# Minibinder design against a MOSC domain-containing protein

The surface covered by the binder on this MOSC domain-containing protein from Alkaliphilus was made largely of loops and short helical stretches, with many charged side chains and a few aromatic ones. The binder, 86 residues long, lay against it mainly through its first two helices. All structures and binding outcomes here were computed, and none came from an experiment.

Target sequence: MASIISINPKKINENRILPPSKIQISHENFIAKTSCDRQISFITLEGENRLREDERKGFCHSRFKADLVIEGLSVADLKLKDKVRLGTAIIEISEVGKECHKTCPAFSEGISCEINQLIFFGRIIAEGDVKIGNKIYFM

Starting binder: GKPPFTKEIVEDAIKQAKDYLDENPDATKEDMLDLIKDIIRVLGRYYVSSSQRNELLREIRRAAKDPNATPESLIKDYENLLERIL

Co-folded model of the target and the binder:
Amino acid sequence: MASIISINPKKINENRILPPSKIQISHENFIAKTSCDRQISFITLEGENRLREDERKGFCHSRFKADLVIEGLSVADLKLKDKVRLGTAIIEISEVGKECHKTCPAFSEGISCEINQLIFFGRIIAEGDVKIGNKIYFM
Amino acid sequence: GKPPFTKEIVEDAIKQAKDYLDENPDATKEDMLDLIKDIIRVLGRYYVSSSQRNELLREIRRAAKDPNATPESLIKDYENLLERIL
């Protein structure tokens, strides 16, 4: 059963606080600047560990910070437009895996980087509240 | 020789900066500048000449010195610079 391990929202206001144990999933709290398809980002715990621990680094390793870290699911099993319930919020899966770029050093140097396969994105269908430990339910 | 510097590479390099801003809506102009400089360095290694790389770095740094610059305006400046040398 998939569950939320940590919540790492981008800056919400001028206040800087410790990572919260809960947050409102809302259009106010999750703003995409150039596309609505990456409104909320997710990484598996394995992916989070690889960002920190891989010896050969791409641009993600120093720069990607998912909104939610999860465990207990395989990104490869997700399908575009799947809907998931997180607490009382509903998210539609908008990108399975992260699209990589030819100018990333991992790709350009021919190094196999698997981080992209451990990331996915969604957009908010119904606003709601979520907290650490909440299970992820497929609708 | 180096792989060709094409419209497709330019589009990919621009999309990389746009995707970064979507992933990191709280990115500062300094965060965006750092990313764009890193992309330009990869371009200099694989796709463009050292003099083109140096010109791109100089111009994007100049754009970032504008106190009104934003992550969005830097992406636009970067796009314009890449199109100019394409």
């Amino acid at each position: 059963m998939a569950s939320i391990i940590s919540i790492n929202p981008k800056k919400i206001n001028e206040n800087r606080i410790l990572p919260p144990s809960k947050i409102q999933i809302s259009h106010e709290n999750f703003i995409a600047k150039t596309s609505c398809d990456r409104q909320i980002s997710f990484i598996t715990l394995e992916g989070e560990n690889r960002l920190r621990e891989d010896e050969r680094k791409g641009f993600c390793h120093s720069r990607f910070k998912a909104d939610l870290v999860i465990e207990g699911l395989s990104v490869a099993d997700l399908k575009l437009k799947d809907k998931v319930r997180l607490g009382t919020a509903i998210i539609e899966i908008s990108e399975v895996g992260k699209e990589c770029h030819k100018t990333c050093p991992a790709f350009s140097e021919g190094i196999s980087c698997e981080i992209n396969q451990l990331i996915f994105f969604g957009r908010i269908i119904a606003e709601g509240d979520v907290k650490i430990g909440n299970k992820i339910y497929f609708m | 020789g180096k792989p060709p510097f094409t419209k497709e590479i330019v589009e990919d390099a621009i999309k990389q900066a746009k995707d970064y801003l979507d992933e990191n809506p709280d990115a500062t102009k300094e965060d965006m500048l750092d990313l764009i400089k890193d992309i330009i360095r990869v371009l200099g290694r694989y796709y463009v000449s050292s003099s083109q790389r140096n010109e791109l770095l100089r111009e994007i740094r100049r754009a970032a010195k504008d106190p009104n610059a934003t992550p969005e305006s830097l992406i636009k400046d970067y796009e314009n610079l890449l199109e100019r040398i394409l």

Each trial mutated the binder and was compared with the reference, the best design up to that point.

Trial 1. D12N+D26S+L43Y was predicted to impair binding severely. No reliable complex emerged, so the cause was uncertain. Binder Asp12, in helix 1, had hydrogen-bonded to target His101 and the Lys102 backbone, and neutral asparagine may have held that loop less well.

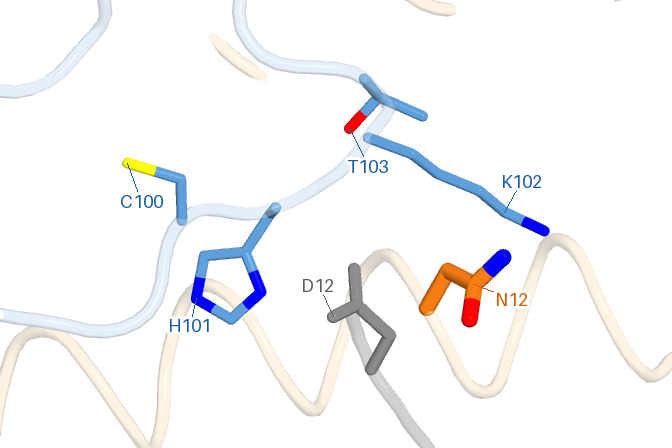
D12N near target His101, Lys102 and Thr103, with the old side chain gray, the new one orange and target residues blue. The close-ups each come from a single predicted structure, whose polar contacts are dashed; the description keeps to bonds found in a majority of the models.

Trial 2. Q16N+D22R+L35F left predicted affinity about unchanged. In helix 1, Arg22 gave up the aspartate's hydrogen bonds to target residues 33–35 and gained a salt bridge with target Glu95, but sat near the like-charged target Arg38. Binder Asp19 lost its bridge to that arginine. Gains and losses may have cancelled.

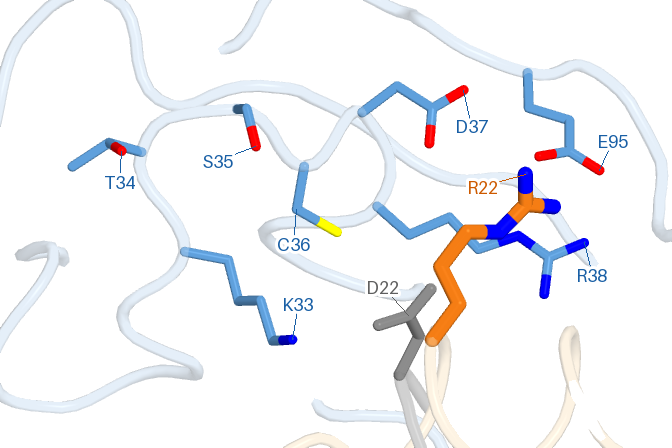
D22R among target Lys33 to Arg38 and Glu95.

Trial 3. L21N+D38S+I39V was expected to be a weaker binder. In helix 2, Ser38 made only a hydrogen bond to target Arg63, where aspartate had formed a salt bridge. That plausibly cost something, although binder Asp34 picked up a bridge to the same arginine.

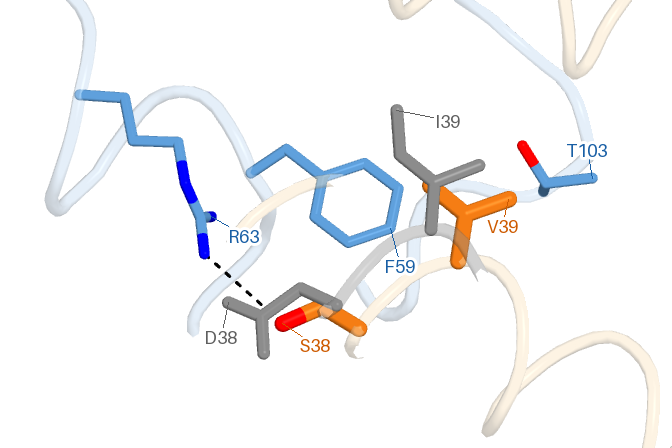
D38S and I39V beside target Phe59, Arg63 and Thr103.

Trial 4. Predicted affinity fell with L21F+D22I+D38N+Y47W. Phe21 lost the leucine's contact with target Lys33, Ile22 could not reproduce the aspartate's hydrogen bonds, and Asn38 lacked the charge to pair with target Arg63. The lost polar contacts offered a likely explanation.

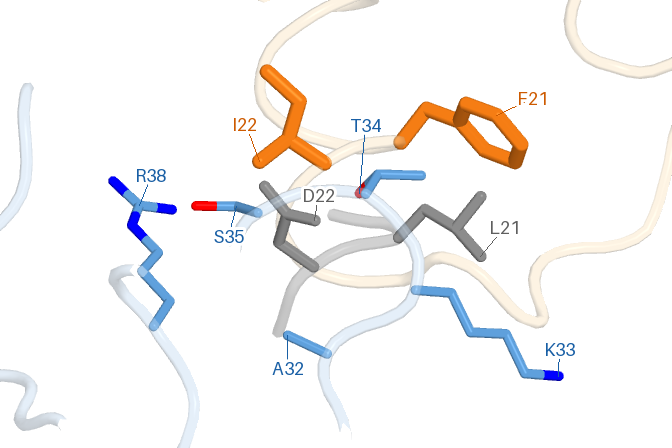
D22I and L21F near target Ala32 to Ser35 and Arg38.

Trial 5. The predicted effect of D26G+L43F+E72D was negative. Gly26, in the loop after helix 1, let go of target Lys10 and Lys11. In helix 4, the shorter Asp72 no longer reached target Lys33. Either loss could have loosened this end of the interface.

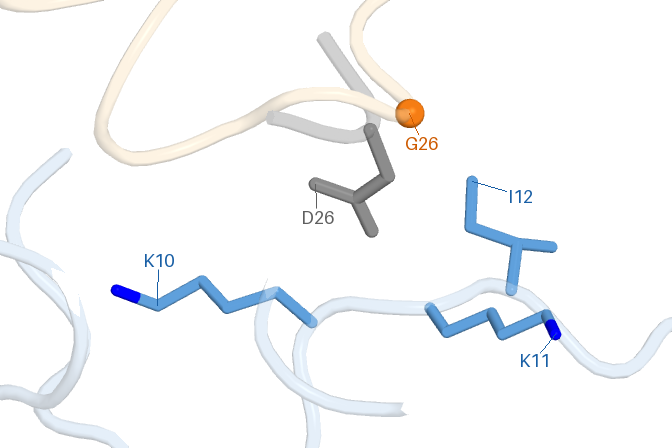
D26G near target Lys10, Lys11 and Ile12.

Trial 6. A13M+Q16E+L21F+D22G was predicted to impair binding. Met13 gained contact with target Thr103, but Glu16 lost the glutamine's hydrogen bond to it. Gly22 had no side chain to bond with the target loop, and Phe21 again found no lasting partner. These losses apparently outweighed the added packing.

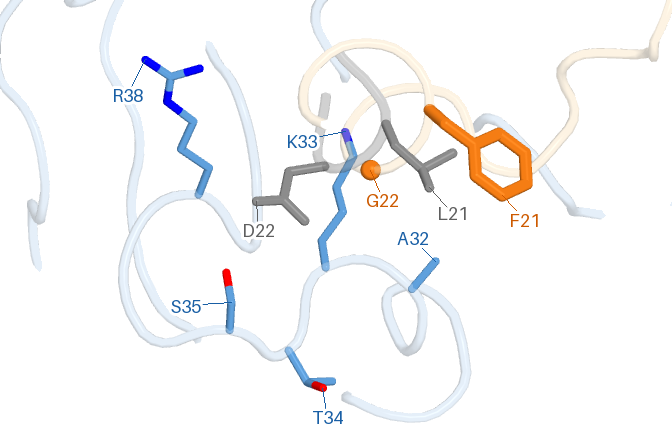
D22G and L21F near target Ala32 to Ser35 and Arg38.

Trial 7. P4K+L21R+D38E+A64H lowered predicted affinity. Glu38 preserved the aspartate's contacts with target Phe59 and Arg63, while binder positions 4 and 64 stayed off the interface. Arg21 only grazed target Lys33, and binder Glu72 lost its bridge to that lysine, suggesting that positive charge was unwelcome there.

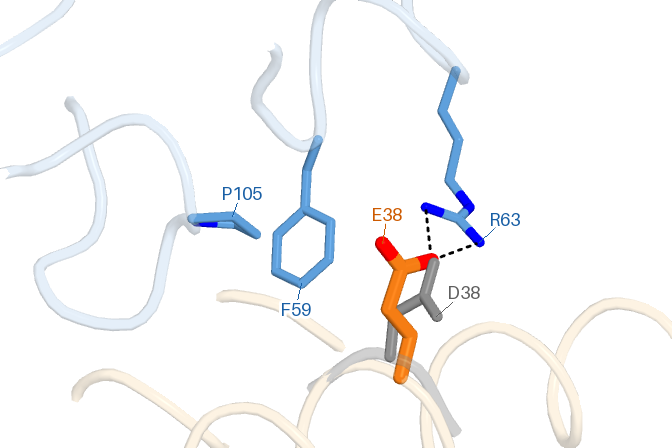
D38E with target Phe59, Arg63 and Pro105.

Trial 8. Q16N+L35F+Y46V was predicted to improve binding and became the reference. Asn16 kept the contacts with target His101 and Thr103 but left Phe59. In helix 2, Phe35 lay against target Phe59 and Arg63 as leucine had, and Val46 drew back from target Ser108. Binder Asp12 gained a hydrogen bond to target Thr103, but that also appeared in weaker variants, so the contacts did not clearly explain the gain.

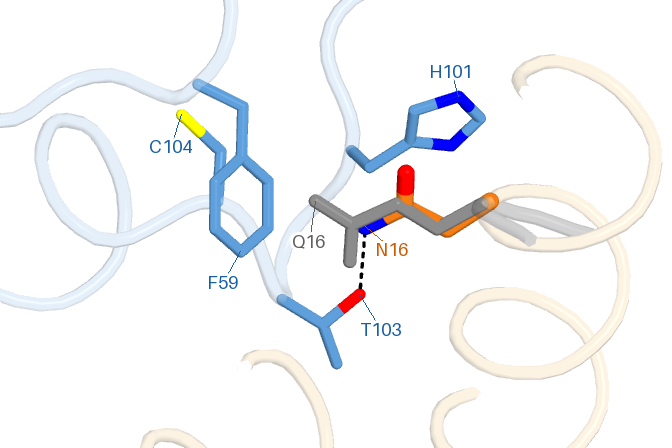
Q16N with target Phe59, His101, Thr103 and Cys104.

Trial 9. With K18L+V46I+R53K+R62K, predicted affinity fell. Ile46 rested more fully on target Ser108 than valine had, Leu18 hardly reached target Thr34, and the helix 3 mutations lay outside the interface. No lost contact accounted for the decline.

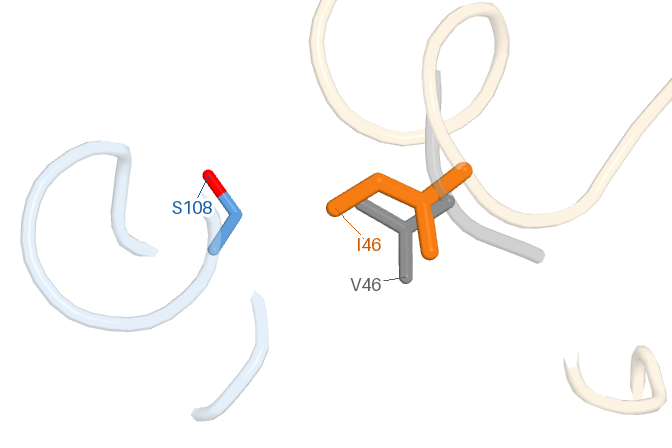
V46I beside target Ser108.

Trial 10. T6S+D19N+L21D+D22R was expected to be a stronger binder, and all four mutations were carried forward. Asp21 replaced a nonpolar contact with a salt bridge to target Lys33, and Arg22 bridged to target Asp37 and Glu95. Asn19 gave up a salt bridge to target Arg38 but hydrogen-bonded to target Glu99, whose charge matched the old aspartate's. Since D22R had brought no net gain in trial 2, it may have needed these neighbours.

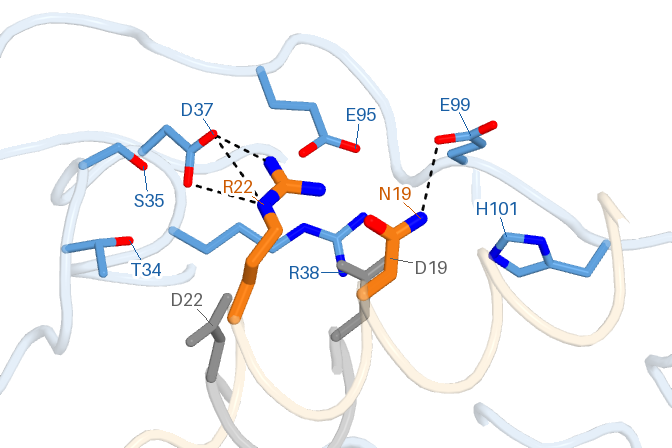
D22R and D19N with target Asp37, Arg38, Glu95, Glu99 and His101.

Trial 11. The predicted effect of D12M+K15A+N16F was strongly negative, and no dependable pose was found. The original helix 1 side chains had gripped target Glu99 and His101 to Thr103 through hydrogen bonds and a salt bridge. Their nonpolar replacements presumably could not supply that grip.

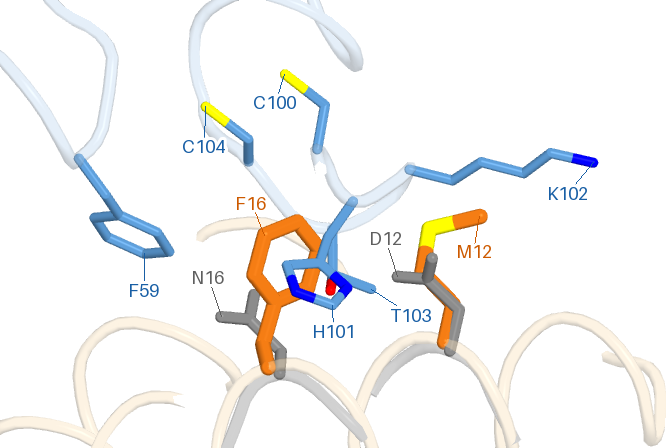
N16F and D12M laid onto the reference pose, near target Phe59 and Cys100 to Cys104.

Trial 12. Predicted affinity dropped sharply with K15T+E23D+L43Q, and the binder could not be placed with confidence. Binder Lys15 had paired with target Glu99. Binder Glu23 had bridged target Arg38 and Lys98 while lying against Phe64 and Phe121. Threonine lacked the charge, and aspartate may have lacked the reach.

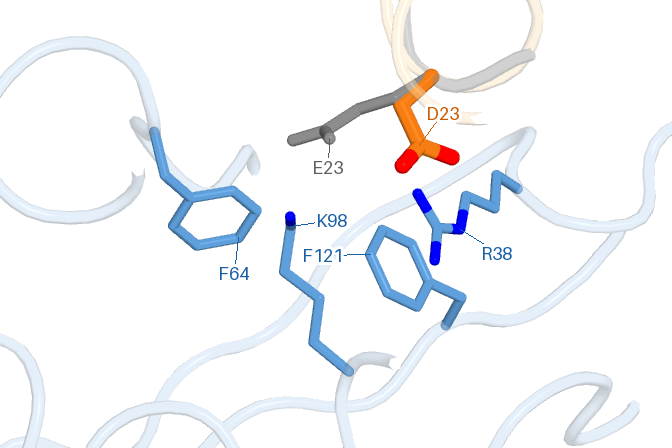
E23D laid onto the reference pose, with target Arg38, Phe64, Lys98 and Phe121.

Trial 13. E8L+I9L+K15M+D34S was expected to be a much weaker binder. Its pose was unresolved, but the uncharged Leu8 and Met15 could not have kept the earlier salt bridges to target Lys102 and Glu99, a possible cause.

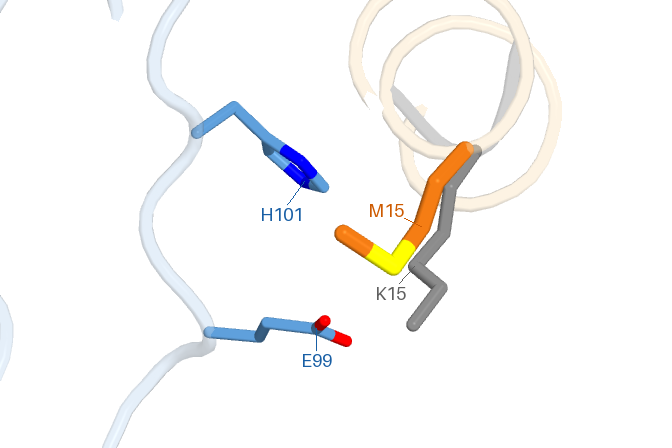
K15M laid onto the reference pose, beside target Glu99 and His101.

Trial 14. K15R+E23P+L43V+Y47L was predicted to impair binding greatly, leaving no trustworthy complex. Arg15 retained a positive charge, but Pro23 removed an acid and may have distorted the end of helix 1. Leu47 lacked the hydroxyl with which tyrosine had probably bonded to the target's Lys102 backbone.

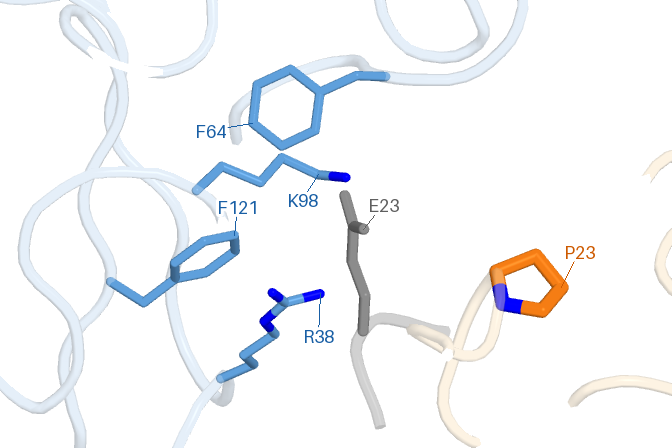
E23P laid onto the reference pose, with target Arg38, Phe64, Lys98 and Phe121.

Trial 15. For D12Q+D21E+D38E, the predicted effect was strongly negative, with no settled pose. Each mutation lengthened an aspartate that touched the target, and Gln12 also lost its charge. The hydrogen bonds to target Lys102 and Thr103 may have depended on a short acid at binder position 12.

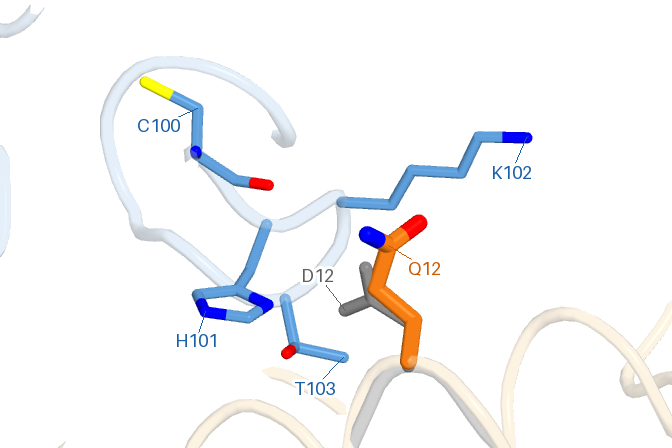
D12Q laid onto the reference pose, near target Cys100 to Thr103.

Trial 16. N19F+E23L+Y47N+E72H cut predicted affinity steeply and gave no reliable structure of the complex. Phe19 could not replace the asparagine's side-chain hydrogen bonds, nor Leu23 the glutamate's salt bridges. Nonpolar groups were probably a poor match around target Arg38, Lys98 and Glu99.

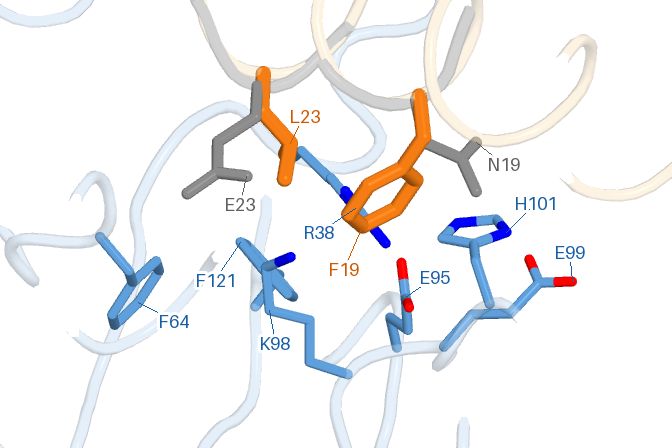
E23L and N19F laid onto the reference pose, among target Arg38, Lys98, Glu99 and His101.

Trial 17. Predicted affinity rose with P3L+R41K+E72D, which became the reference. Binder positions 3 and 41 made no stable target contact before or after, and Asp72 lost the glutamate's salt bridge to target Lys33. The contacts did not explain the improvement, though binder Asp21, absent in trial 5, may have made that bridge dispensable.

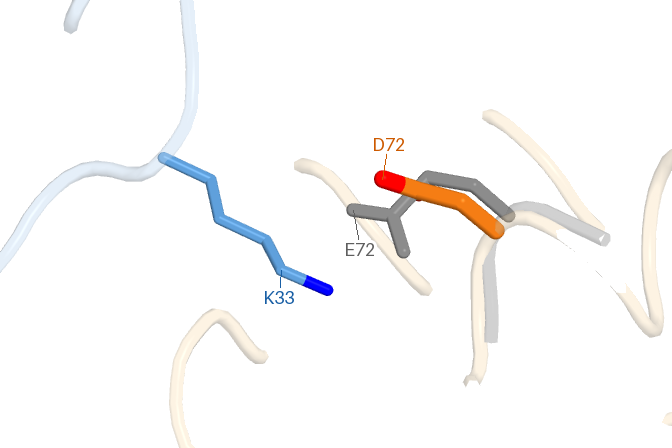
E72D near target Lys33.

Trial 18. D12L+E23K+D38E+Y47F was expected to be a far weaker binder, and its placement remained uncertain. Lys23 would have brought positive charge up to target Arg38 and Lys98. Leu12 and Phe47 lacked the polar groups that had held the target's Lys102 backbone. Any of these could have contributed.

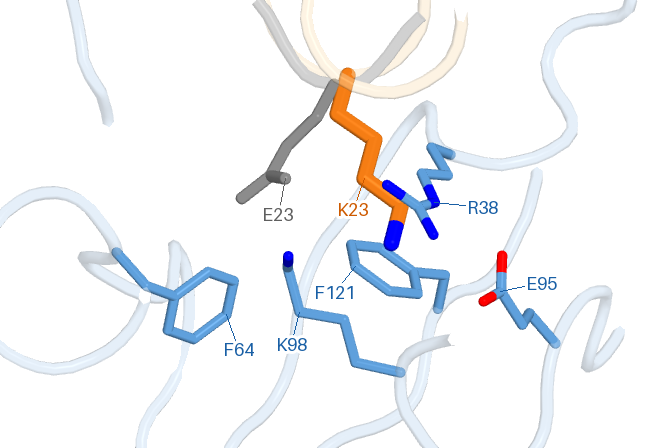
E23K laid onto the reference pose, among target Arg38, Phe64, Glu95, Lys98 and Phe121.

The best design was that of trial 17, carrying P3L+T6S+Q16N+D19N+L21D+D22R+L35F+R41K+Y46V+E72D. It was predicted to bind far more strongly than the starting design, with a confidently modelled interface.

Final binder: GKLPFSKEIVEDAIKNAKNYDRENPDATKEDMLDFIKDIIKVLGRVYVSSSQRNELLREIRRAAKDPNATPDSLIKDYENLLERIL

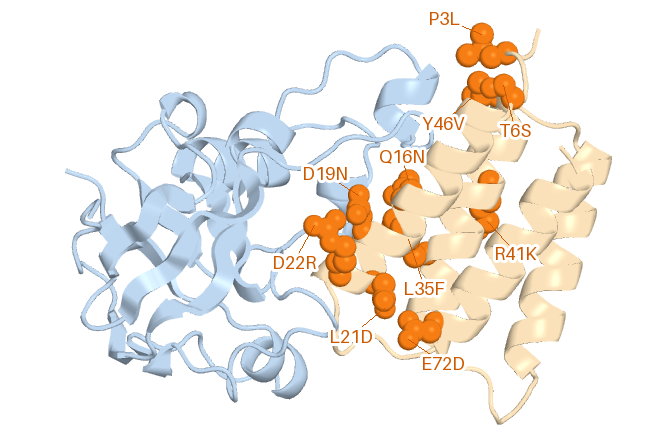
The final complex, with the target pale blue, the binder pale orange and side chains that differ from the start as orange spheres.

The predictions favored a polar, charge-matched helix 1. Its apparent anchors were a short acid at position 12 for the target's His101 to Thr103 loop, lysine at 15 for target Glu99, and glutamate at 23 for target Arg38 and Lys98. Every variant that altered one of them lost a dependable pose, although each also carried other mutations. Around these, the favored set was asparagines at 16 and 19 for hydrogen bonding, aspartate at 21 for target Lys33, and arginine at 22 for target Asp37 and Glu95.

On helix 2, the predictions favored nonpolar Phe35, Ile39 and Val42 over target Phe59 and Thr103 to Pro105, with a small Val46 beside target Ser108. Binder Asp38, Arg45 and Tyr47 supplied polar partners for target Arg63, Glu109 and the Lys102 backbone. The modelled results argued against replacing the polar anchors with hydrophobic residues, lengthening the interface aspartates, neutralizing position 38, or putting positive charge at 21 or 23.